Researcher: The target is an Sm domain-containing protein from the archaeon Hadesarchaea, and the stretch used here may be one domain of it. Sm proteins are best known for forming rings that bind RNA.
Target sequence: MVEVPGLEERVGSPIRVFSKDGREIRGTLRSCDEHQNLVLEGAEEYSDQKLLRRHALLFLKGGNIRVIEV
Starting design, a minibinder of 75 residues: DSKNYLEFDVEKLSPGEFLVRVYAAKELLKKLDFNKIDFNSVVPLGEGITLVKAPPSATAEDVAKKVLKYLESIQ

Here is the predicted structure of the unmutated complex.
Amino acid sequence: MVEVPGLEERVGSPIRVFSKDGREIRGTLRSCDEHQNLVLEGAEEYSDQKLLRRHALLFLKGGNIRVIEV
Amino acid sequence: DSKNYLEFDVEKLSPGEFLVRVYAAKELLKKLDFNKIDFNSVVPLGEGITLVKAPPSATAEDVAKKVLKYLESIQ
């Protein structure tokens, strides 16, 4: 599980999430919790630089996350 | 860790009508029972996808909060 200090200060801002399975997910951070579970608005999910899915509202479990870029 | 893998999305189709997609390991998907969540009605569509009816005023965030609370209760 990856810890990002001050992540709650980024609510409302675009972020990039790199999952442990190699996907990159971009979206506006809507909420986060103490376990770094995230809710992303307008999320776009990429694998091998190709768009896989778009999500209006996507929940990600913190255990799936390798890196968060803010 | 496959038992920590959990994602879901919520898409509003129309007032009070939402599509919820859960992305998780097969074992977790088998445990899902959306009838236990406080929604007006649910229709399982297979492969972790559920059609959810909620009050017309409900937002996708309202639906997501209920789904999250349920998923936390069964882990």
Which part of the target is the site, and how does the starting design sit on it?

Modeller: The site is mostly strand. It mixes greasy target residues (Val39, Leu57, Leu58, Phe59, Leu60) with charged or polar ones (Arg23, Arg30, Glu45, His55), and Lys61 and Asn64 lie at one end. The binder lays its first strand along it. Binder Phe8 and Val10 make backbone hydrogen bonds with target Phe59 and Leu57, and the Phe8 ring also rests on Phe59. Binder Glu7 forms a salt bridge with target Arg23, though target Glu45 is uncomfortably near, and binder Asp9 hydrogen-bonds to target His55. From the binder's second helix, Glu61 pairs with target Arg30 and Leu68 covers target Phe59. All of this is modelled, and so is every outcome below: they are computed shifts in binding, and no experiment stands behind them.

Researcher: The first candidate has phenylalanine in place of Tyr5 and isoleucine in place of Phe8. How does it fare?

Modeller: It is far less likely to bind, by the model. Tyr5, in the loop before the first strand, only grazes target Asp21, Arg23 and Asn64, while Phe8 sits squarely on target Phe59. The model can't place the new side chains with confidence. Losing an aromatic ring against Phe59 may be part of the reason, but the two mutations came together. The starting design remains the running best.

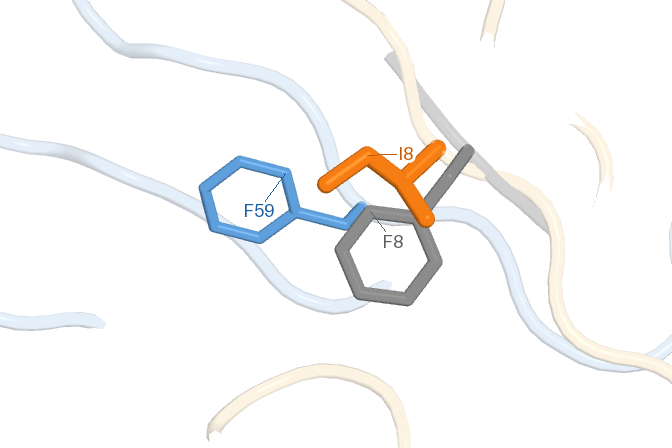
Isoleucine in place of binder Phe8, beside target Phe59; the old side chain is gray, the new one orange and the target blue. Each close-up shows one of several predicted models, with close polar atoms joined by dashes; a bond that most other predictions lack is treated as absent in the text.

Researcher: And phenylalanine in place of Tyr5 with leucine in place of Phe8?

Modeller: By the model, this candidate too is far less likely to bind than the starting design. Leucine is greasy but not aromatic, so it can't offer target Phe59 the flat ring that Phe8 does. That is an inference, since the new pose is too uncertain to read and position 5 changed as well.

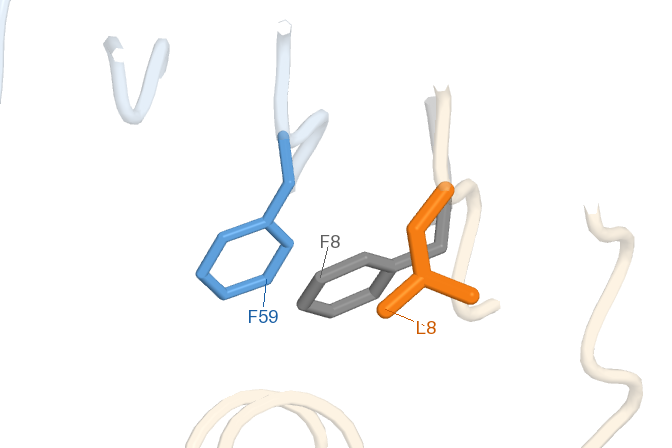
Leucine in place of binder Phe8, with target Phe59.

Researcher: Next is aspartate in place of Glu7, together with histidine in place of Glu61.

Modeller: The candidate is less likely to bind, by the model, and the starting design stays in front. Both original residues hold salt bridges, Glu7 with target Arg23 and Glu61 with target Arg30. Aspartate keeps the negative charge on a shorter arm, whereas histidine gives it up. Weaker pairing with the arginines is a plausible cause, but the new contacts aren't reliably modelled and the blame can't be divided.

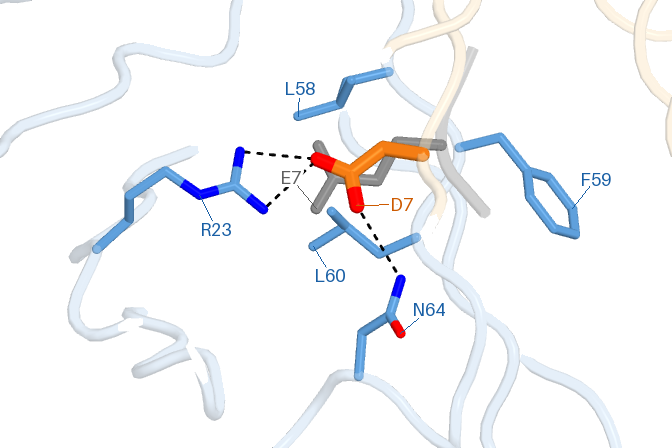
Aspartate in place of binder Glu7, with target Arg23, Leu58, Phe59, Leu60 and Asn64.

Researcher: What does leucine in place of Phe8 do alone?

Modeller: It makes the design far less likely to bind, by the model. With nothing else changed, the loss belongs to this mutation. Phe8 covers target Phe59 in the starting design, and swapping the ring for a smaller, non-aromatic side chain probably costs some of that contact, though the new pose is too unsure to confirm it. Phe8 stays.

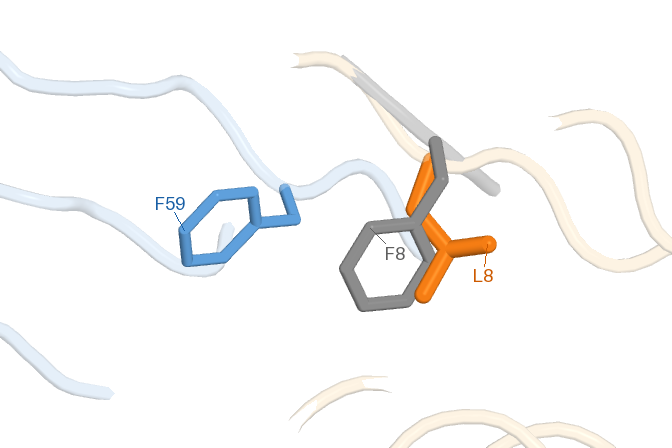
Leucine in place of binder Phe8, alone, with target Phe59.

Researcher: Now serine in place of Lys3 and serine in place of Asp9.

Modeller: Binding is far less likely, by the model, than for the starting design. Lys3 has no steady contact with the target. Asp9 does: it hydrogen-bonds to target His55 and lies against His55 and Leu58. Serine is smaller and has no charge to set against a histidine, which may matter here, but no trustworthy pose shows what replaces the old contacts.

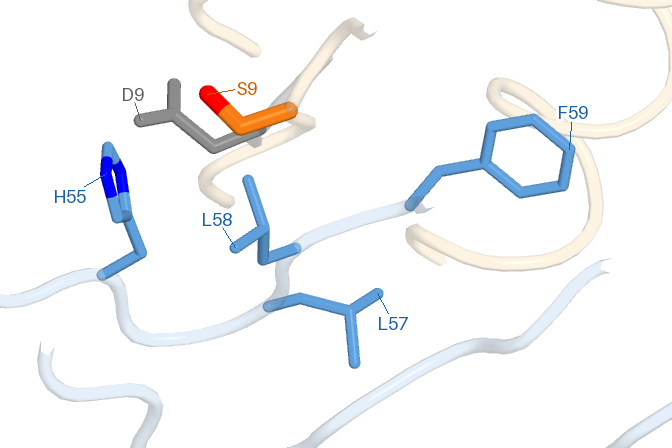
Serine in place of binder Asp9, with target His55, Leu57, Leu58 and Phe59.

Researcher: The next candidate carries only phenylalanine in place of Tyr5.

Modeller: This one is far more likely to bind, by the model, and becomes the running best. Tyr5 made only glancing contact, while Phe5 settles against target Lys20, Asp21 and Asn64. Binder Glu72 also no longer sits near target Asp33, a like charge. Dropping the tyrosine's polar hydroxyl may let the ring sit closer, though that is an inference. It also clarifies the first candidate: with Phe5 favorable alone, the harm there points to isoleucine at position 8. Phe5 is carried forward.

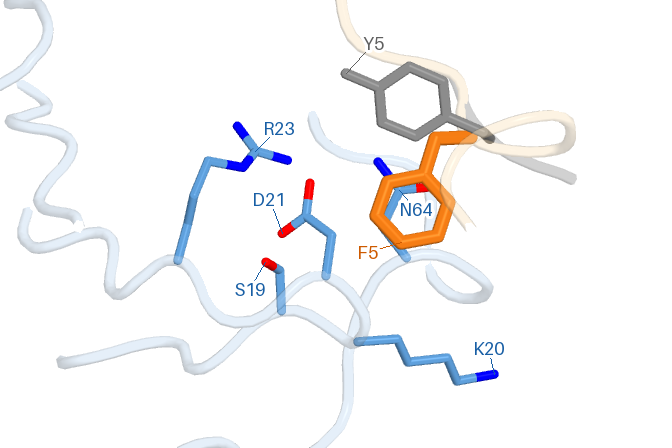
Phenylalanine in place of binder Tyr5, with target Ser19, Lys20, Asp21, Arg23 and Asn64.

Researcher: With Phe5 in place, what about aspartate in place of Glu11?

Modeller: It is less likely to bind than the running best, by the model. Glu11, on the first strand, has no steady target contact, and Asp11 only brushes target Ala56. The charge is unchanged and the contacts, if anything, grow slightly, so they don't explain the drop. Glu11 is kept.

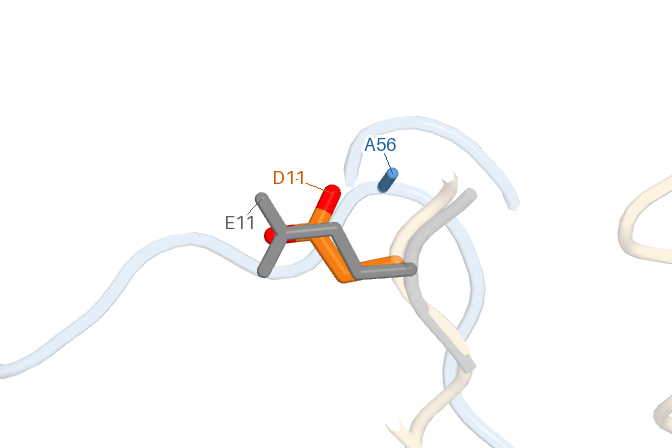
Aspartate in place of binder Glu11, with target Ala56.

Researcher: The same aspartate at position 11, now with glycine in place of Ser41?

Modeller: By the model, the pair is far less likely to bind, a bigger drop than Asp11 gives alone. Asp11 again just grazes target Ala56, and position 41, on the binder's third strand, has no steady contact before or after. The extra harm therefore seems to come with Gly41, perhaps because glycine makes a strand more flexible. Neither mutation is kept.

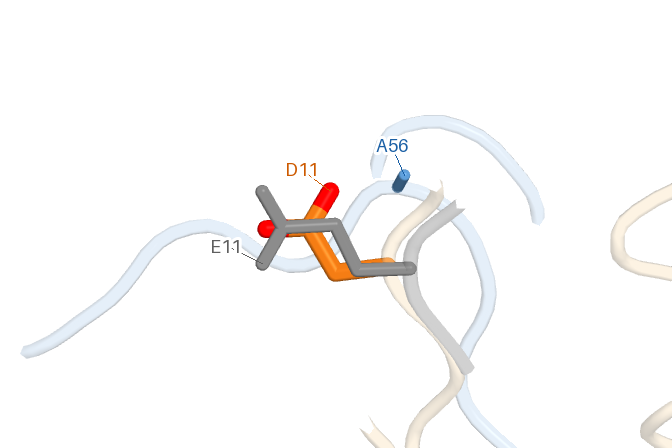
Aspartate in place of binder Glu11, from the candidate that also changes Ser41, with target Ala56.

Researcher: Threonine in place of Asp9, on the running best?

Modeller: That candidate is far less likely to bind, by the model. Asp9 still bonds to target His55 and rests on His55 and Leu58. Threonine keeps a polar group but loses the negative charge, which could be what His55 misses. The new side chain isn't confidently placed, so this remains an inference, and Asp9 stays.

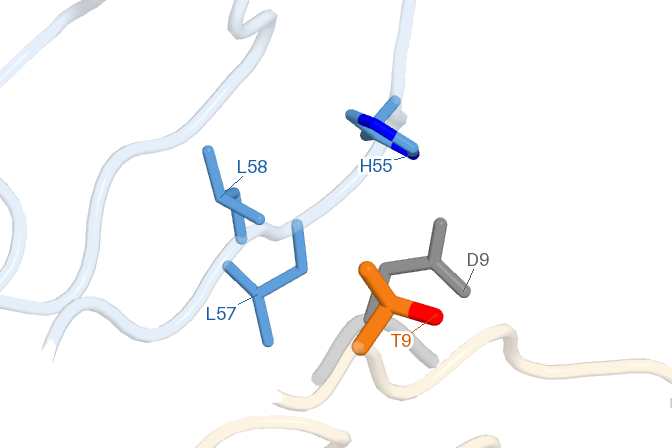
Threonine in place of binder Asp9, with target His55, Leu57 and Leu58.

Researcher: And glycine in place of Asp9?

Modeller: Again far less likely to bind, by the model. Gly9 merely skims target His55, Leu57 and Leu58, and having no side chain, it can't replace the hydrogen bond to His55. The neighborhood shifts too: Phe5 leaves target Lys20, Asp21 and Asn64 for Phe59 and Lys61, and the backbone of Val10 now bonds with that of target Ala56. Those new contacts evidently don't make up for the loss in the prediction.

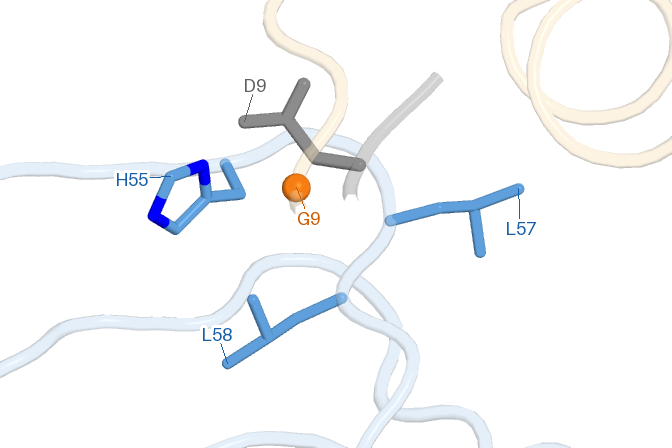
Glycine in place of binder Asp9, with target His55, Leu57 and Leu58.

Researcher: Next, asparagine in place of Ser2 and lysine in place of Glu27.

Modeller: The model rates this candidate less likely to bind than the running best. Ser2 is in the loop at the start of the chain and Glu27 is on the first helix. Neither residue touches the target steadily, before or after, so the contacts offer no explanation. Both original residues stay.

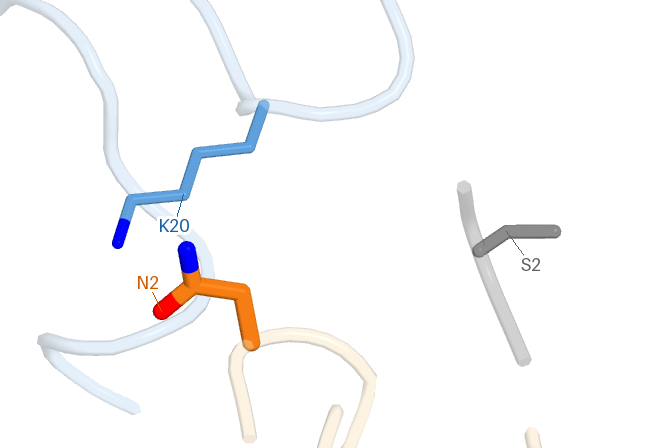
Asparagine in place of binder Ser2, with the old binder laid onto the new pose and target Lys20 drawn.

Researcher: Aspartate in place of Glu11 once more, this time with valine in place of Leu32?

Modeller: It is less likely to bind, by the model, much as with Asp11 alone. Position 32 is in a loop away from the target, and valine there brings no contact. Asp11 is the likelier source of the loss, though its light touch on target Ala56 doesn't say why. The running best is unchanged.

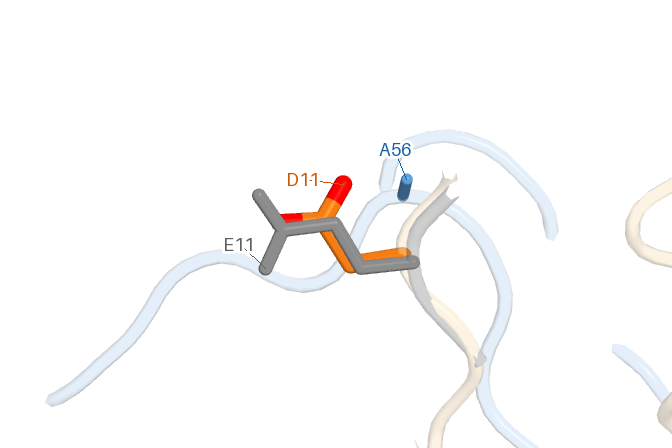
Aspartate in place of binder Glu11, from the candidate that also changes Leu32, with target Ala56.

Researcher: How does serine in place of Asp9 do by itself?

Modeller: Far less likely to bind, by the model. Here Lys3 is untouched, so the loss is due to Ser9 on this background. As with threonine, a neutral hydroxyl replaces a charged group facing target His55, and the new contacts can't be read with confidence. Asp9 is retained.

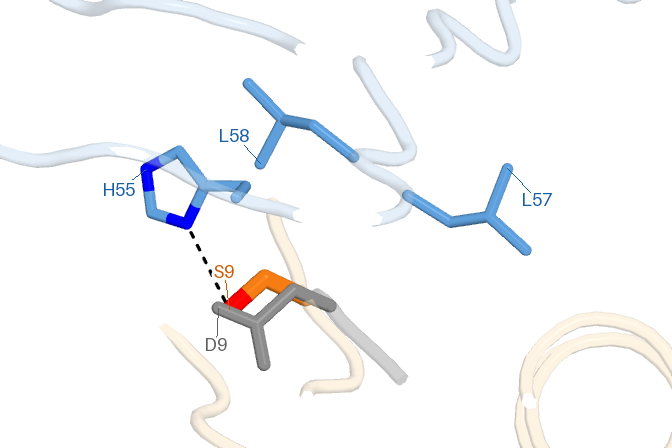
Serine in place of binder Asp9, alone, with target His55, Leu57 and Leu58.

Researcher: Then leucine in place of Phe8, with serine in place of Ala60.

Modeller: The candidate is far less likely to bind than the running best, by the model. Phe8 still covers target Phe59, and Ala60, on the second helix, lightly touches target Leu57. Leu8 was just as unfavorable alone in the starting design, so it is the probable culprit, while any share owed to the more polar Ser60 can't be separated.

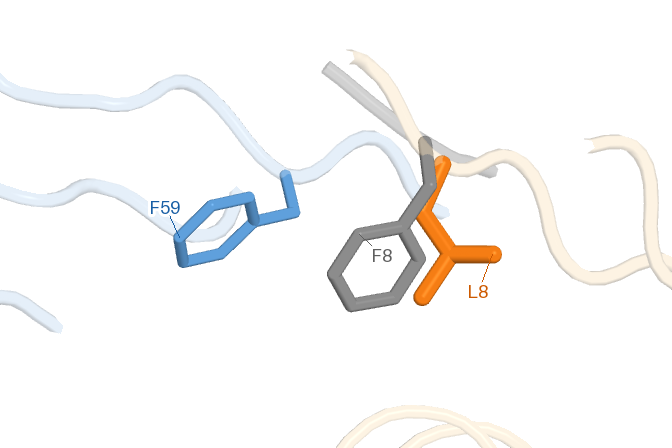
Leucine in place of binder Phe8, from the candidate that also changes Ala60, with target Phe59.

Researcher: The following candidate pairs serine in place of Asp9 with leucine in place of Ala64.

Modeller: This pair is more likely to bind, by the model, and becomes the running best, so Ser9 and Leu64 join Phe5. Ser9 still rests on target His55, without the hydrogen bond. On the second helix, Ala64 barely met target Leu57, whereas Leu64 covers both Val39 and Leu57, and binder Leu6 now reaches Phe59. Some contacts go: Phe5 leaves Lys20 and Asp21, and Glu7 loses a hydrogen bond to Asn64. Since Ser9 alone was unfavorable, Leu64 appears to make the difference, probably through added greasy contact. Leu64 without Ser9 is untested.

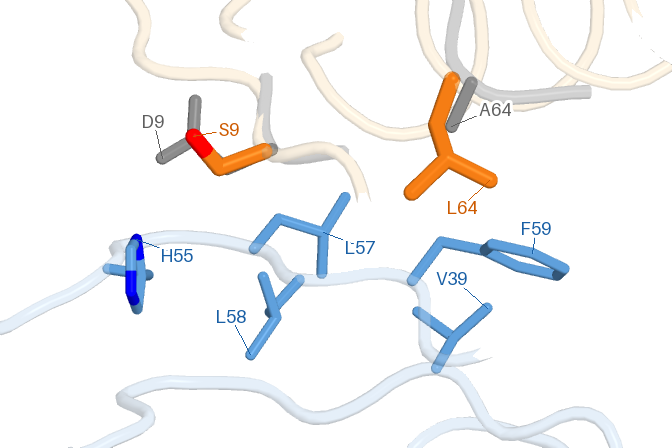
Serine in place of binder Asp9 and leucine in place of Ala64, with target Val39, His55, Leu57, Leu58 and Phe59.

Researcher: On that background, arginine in place of Glu11 and tyrosine in place of Leu64?

Modeller: By the model, the result is far less likely to bind. Leu64 lies on target Val39 and Leu57, and Glu11 grazes Ala56. Tyrosine is bulkier and more polar than leucine, so it may fit that greasy patch poorly, but arginine also reverses the charge at position 11. No dependable pose separates the two effects.

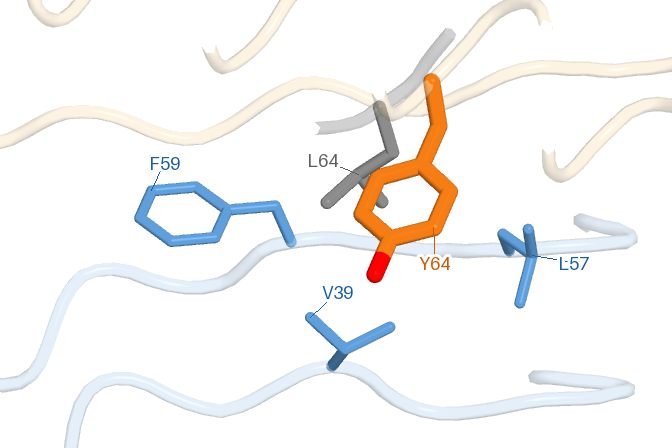
Tyrosine in place of binder Leu64, with target Val39, Leu57 and Phe59.

Researcher: Proline in place of Glu7, with aspartate in place of Glu61?

Modeller: This candidate is far less likely to bind, by the model. Proline has no charge to offer target Arg23, so the salt bridge from position 7 must go. Asp61 keeps its charge but reaches less far toward target Arg30. The lost pairing at position 7 is a reasonable suspect, though the mutations came together and the new pose is unclear. Both glutamates stay.

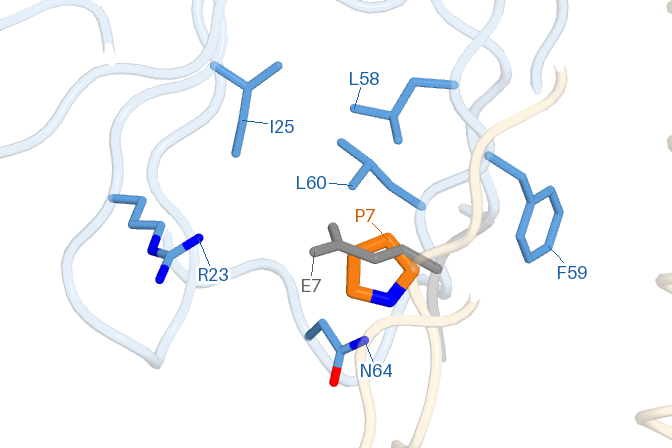
Proline in place of binder Glu7, with target Arg23, Ile25, Leu58, Phe59, Leu60 and Asn64.

Researcher: Glycine in place of Phe5 and aspartate in place of Glu7?

Modeller: It is far less likely to bind than the running best, by the model. Gly5 has no ring to lay on target Asn64 and keeps only a backbone hydrogen bond to it. Asp7 still touches Leu60 and gains hydrogen bonds to Asn64 and the backbone of Lys61, but its salt bridge with Arg23 is gone. Binder Leu6 also loses its hold on Phe59 and Lys61. The missing ring and salt bridge probably both hurt, in unknown proportion.

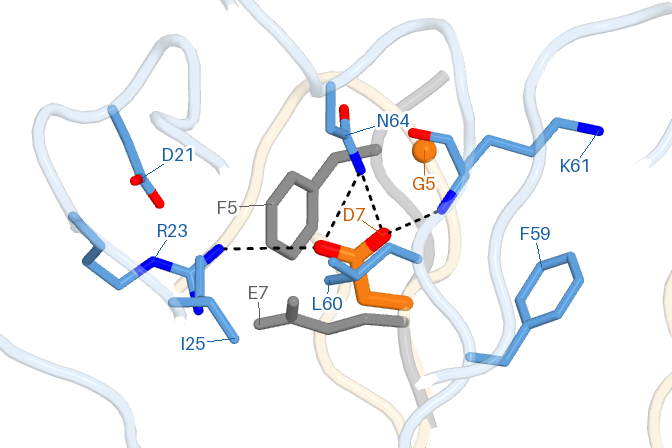
Glycine in place of binder Phe5 and aspartate in place of Glu7, with target Asp21, Arg23, Ile25, Phe59, Leu60, Lys61 and Asn64.

Researcher: And valine in place of Phe8, with glutamate in place of Val43?

Modeller: The candidate is more likely to bind, by the model, and takes over as the running best. Val8 keeps both the backbone pairing with target Phe59 and contact with its side chain. Elsewhere, Glu7 hydrogen-bonds to Asn64, Glu11 rests on Ala56, and Leu64 extends onto Phe59. Position 43, on the third strand, touches nothing on the target before or after. Which mutation helps is unresolved, and the contacts don't show why valine is tolerated when leucine and isoleucine were not; those two were tried only on earlier backgrounds.

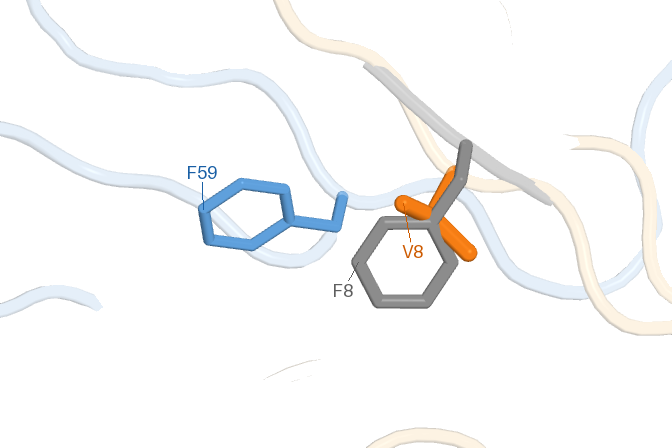
Valine in place of binder Phe8, with target Phe59.

Researcher: Which design stands as the best overall, then?

Modeller: It is this last one, carrying Phe5, Val8, Ser9, Glu43 and Leu64. It is far more likely to bind than the starting design, by the model, and its predicted interface is confident.
Final design: DSKNFLEVSVEKLSPGEFLVRVYAAKELLKKLDFNKIDFNSVEPLGEGITLVKAPPSATAEDVLKKVLKYLESIQ

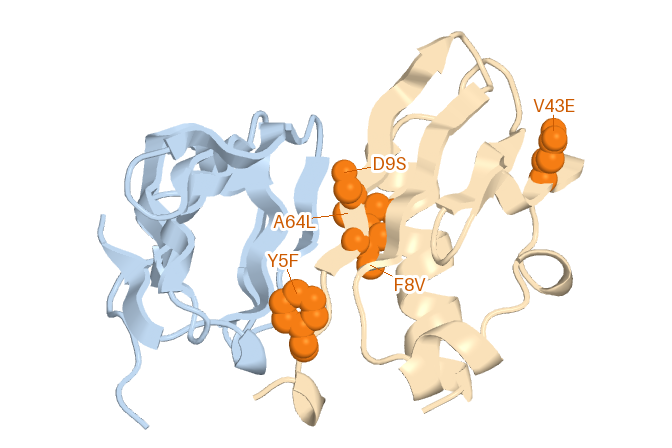
The whole final complex, with the target pale blue, the binder pale orange and the side chains that differ from the start as orange spheres.

Researcher: What does this target want from a binder?

Modeller: The predictions favor a first strand paired with the target's edge at Leu57 and Phe59, with a helix covering the greasy patch beside it. Position 5 favors phenylalanine over tyrosine; glycine fared badly, though alongside Asp7. Position 7 favors glutamate, which pairs with target Arg23. Aspartate and proline there appeared only in losing combinations, as did histidine and aspartate at position 61, where glutamate faces Arg30.

Position 8 needs a greasy side chain on target Phe59, but greasiness isn't enough: phenylalanine works, leucine and isoleucine do not, and valine is favored only together with Glu43 on the later background. Position 9 should meet target His55. Aspartate does so in the original setting, where serine, threonine and glycine all lose, and serine is favored only once Leu64 is present. Position 64 favors leucine against Val39, Leu57 and Phe59, with tyrosine doubtful because it came with Arg11. Leu6 and Leu68, both on Phe59, and Tyr23 on His55 complete the contacts but were never varied.

The things to avoid are giving up negative charge opposite the target's arginines, trimming Glu11 to aspartate, and assuming that positions away from the target are free to change. Glycine at position 41 seemed to add harm without touching the target at all.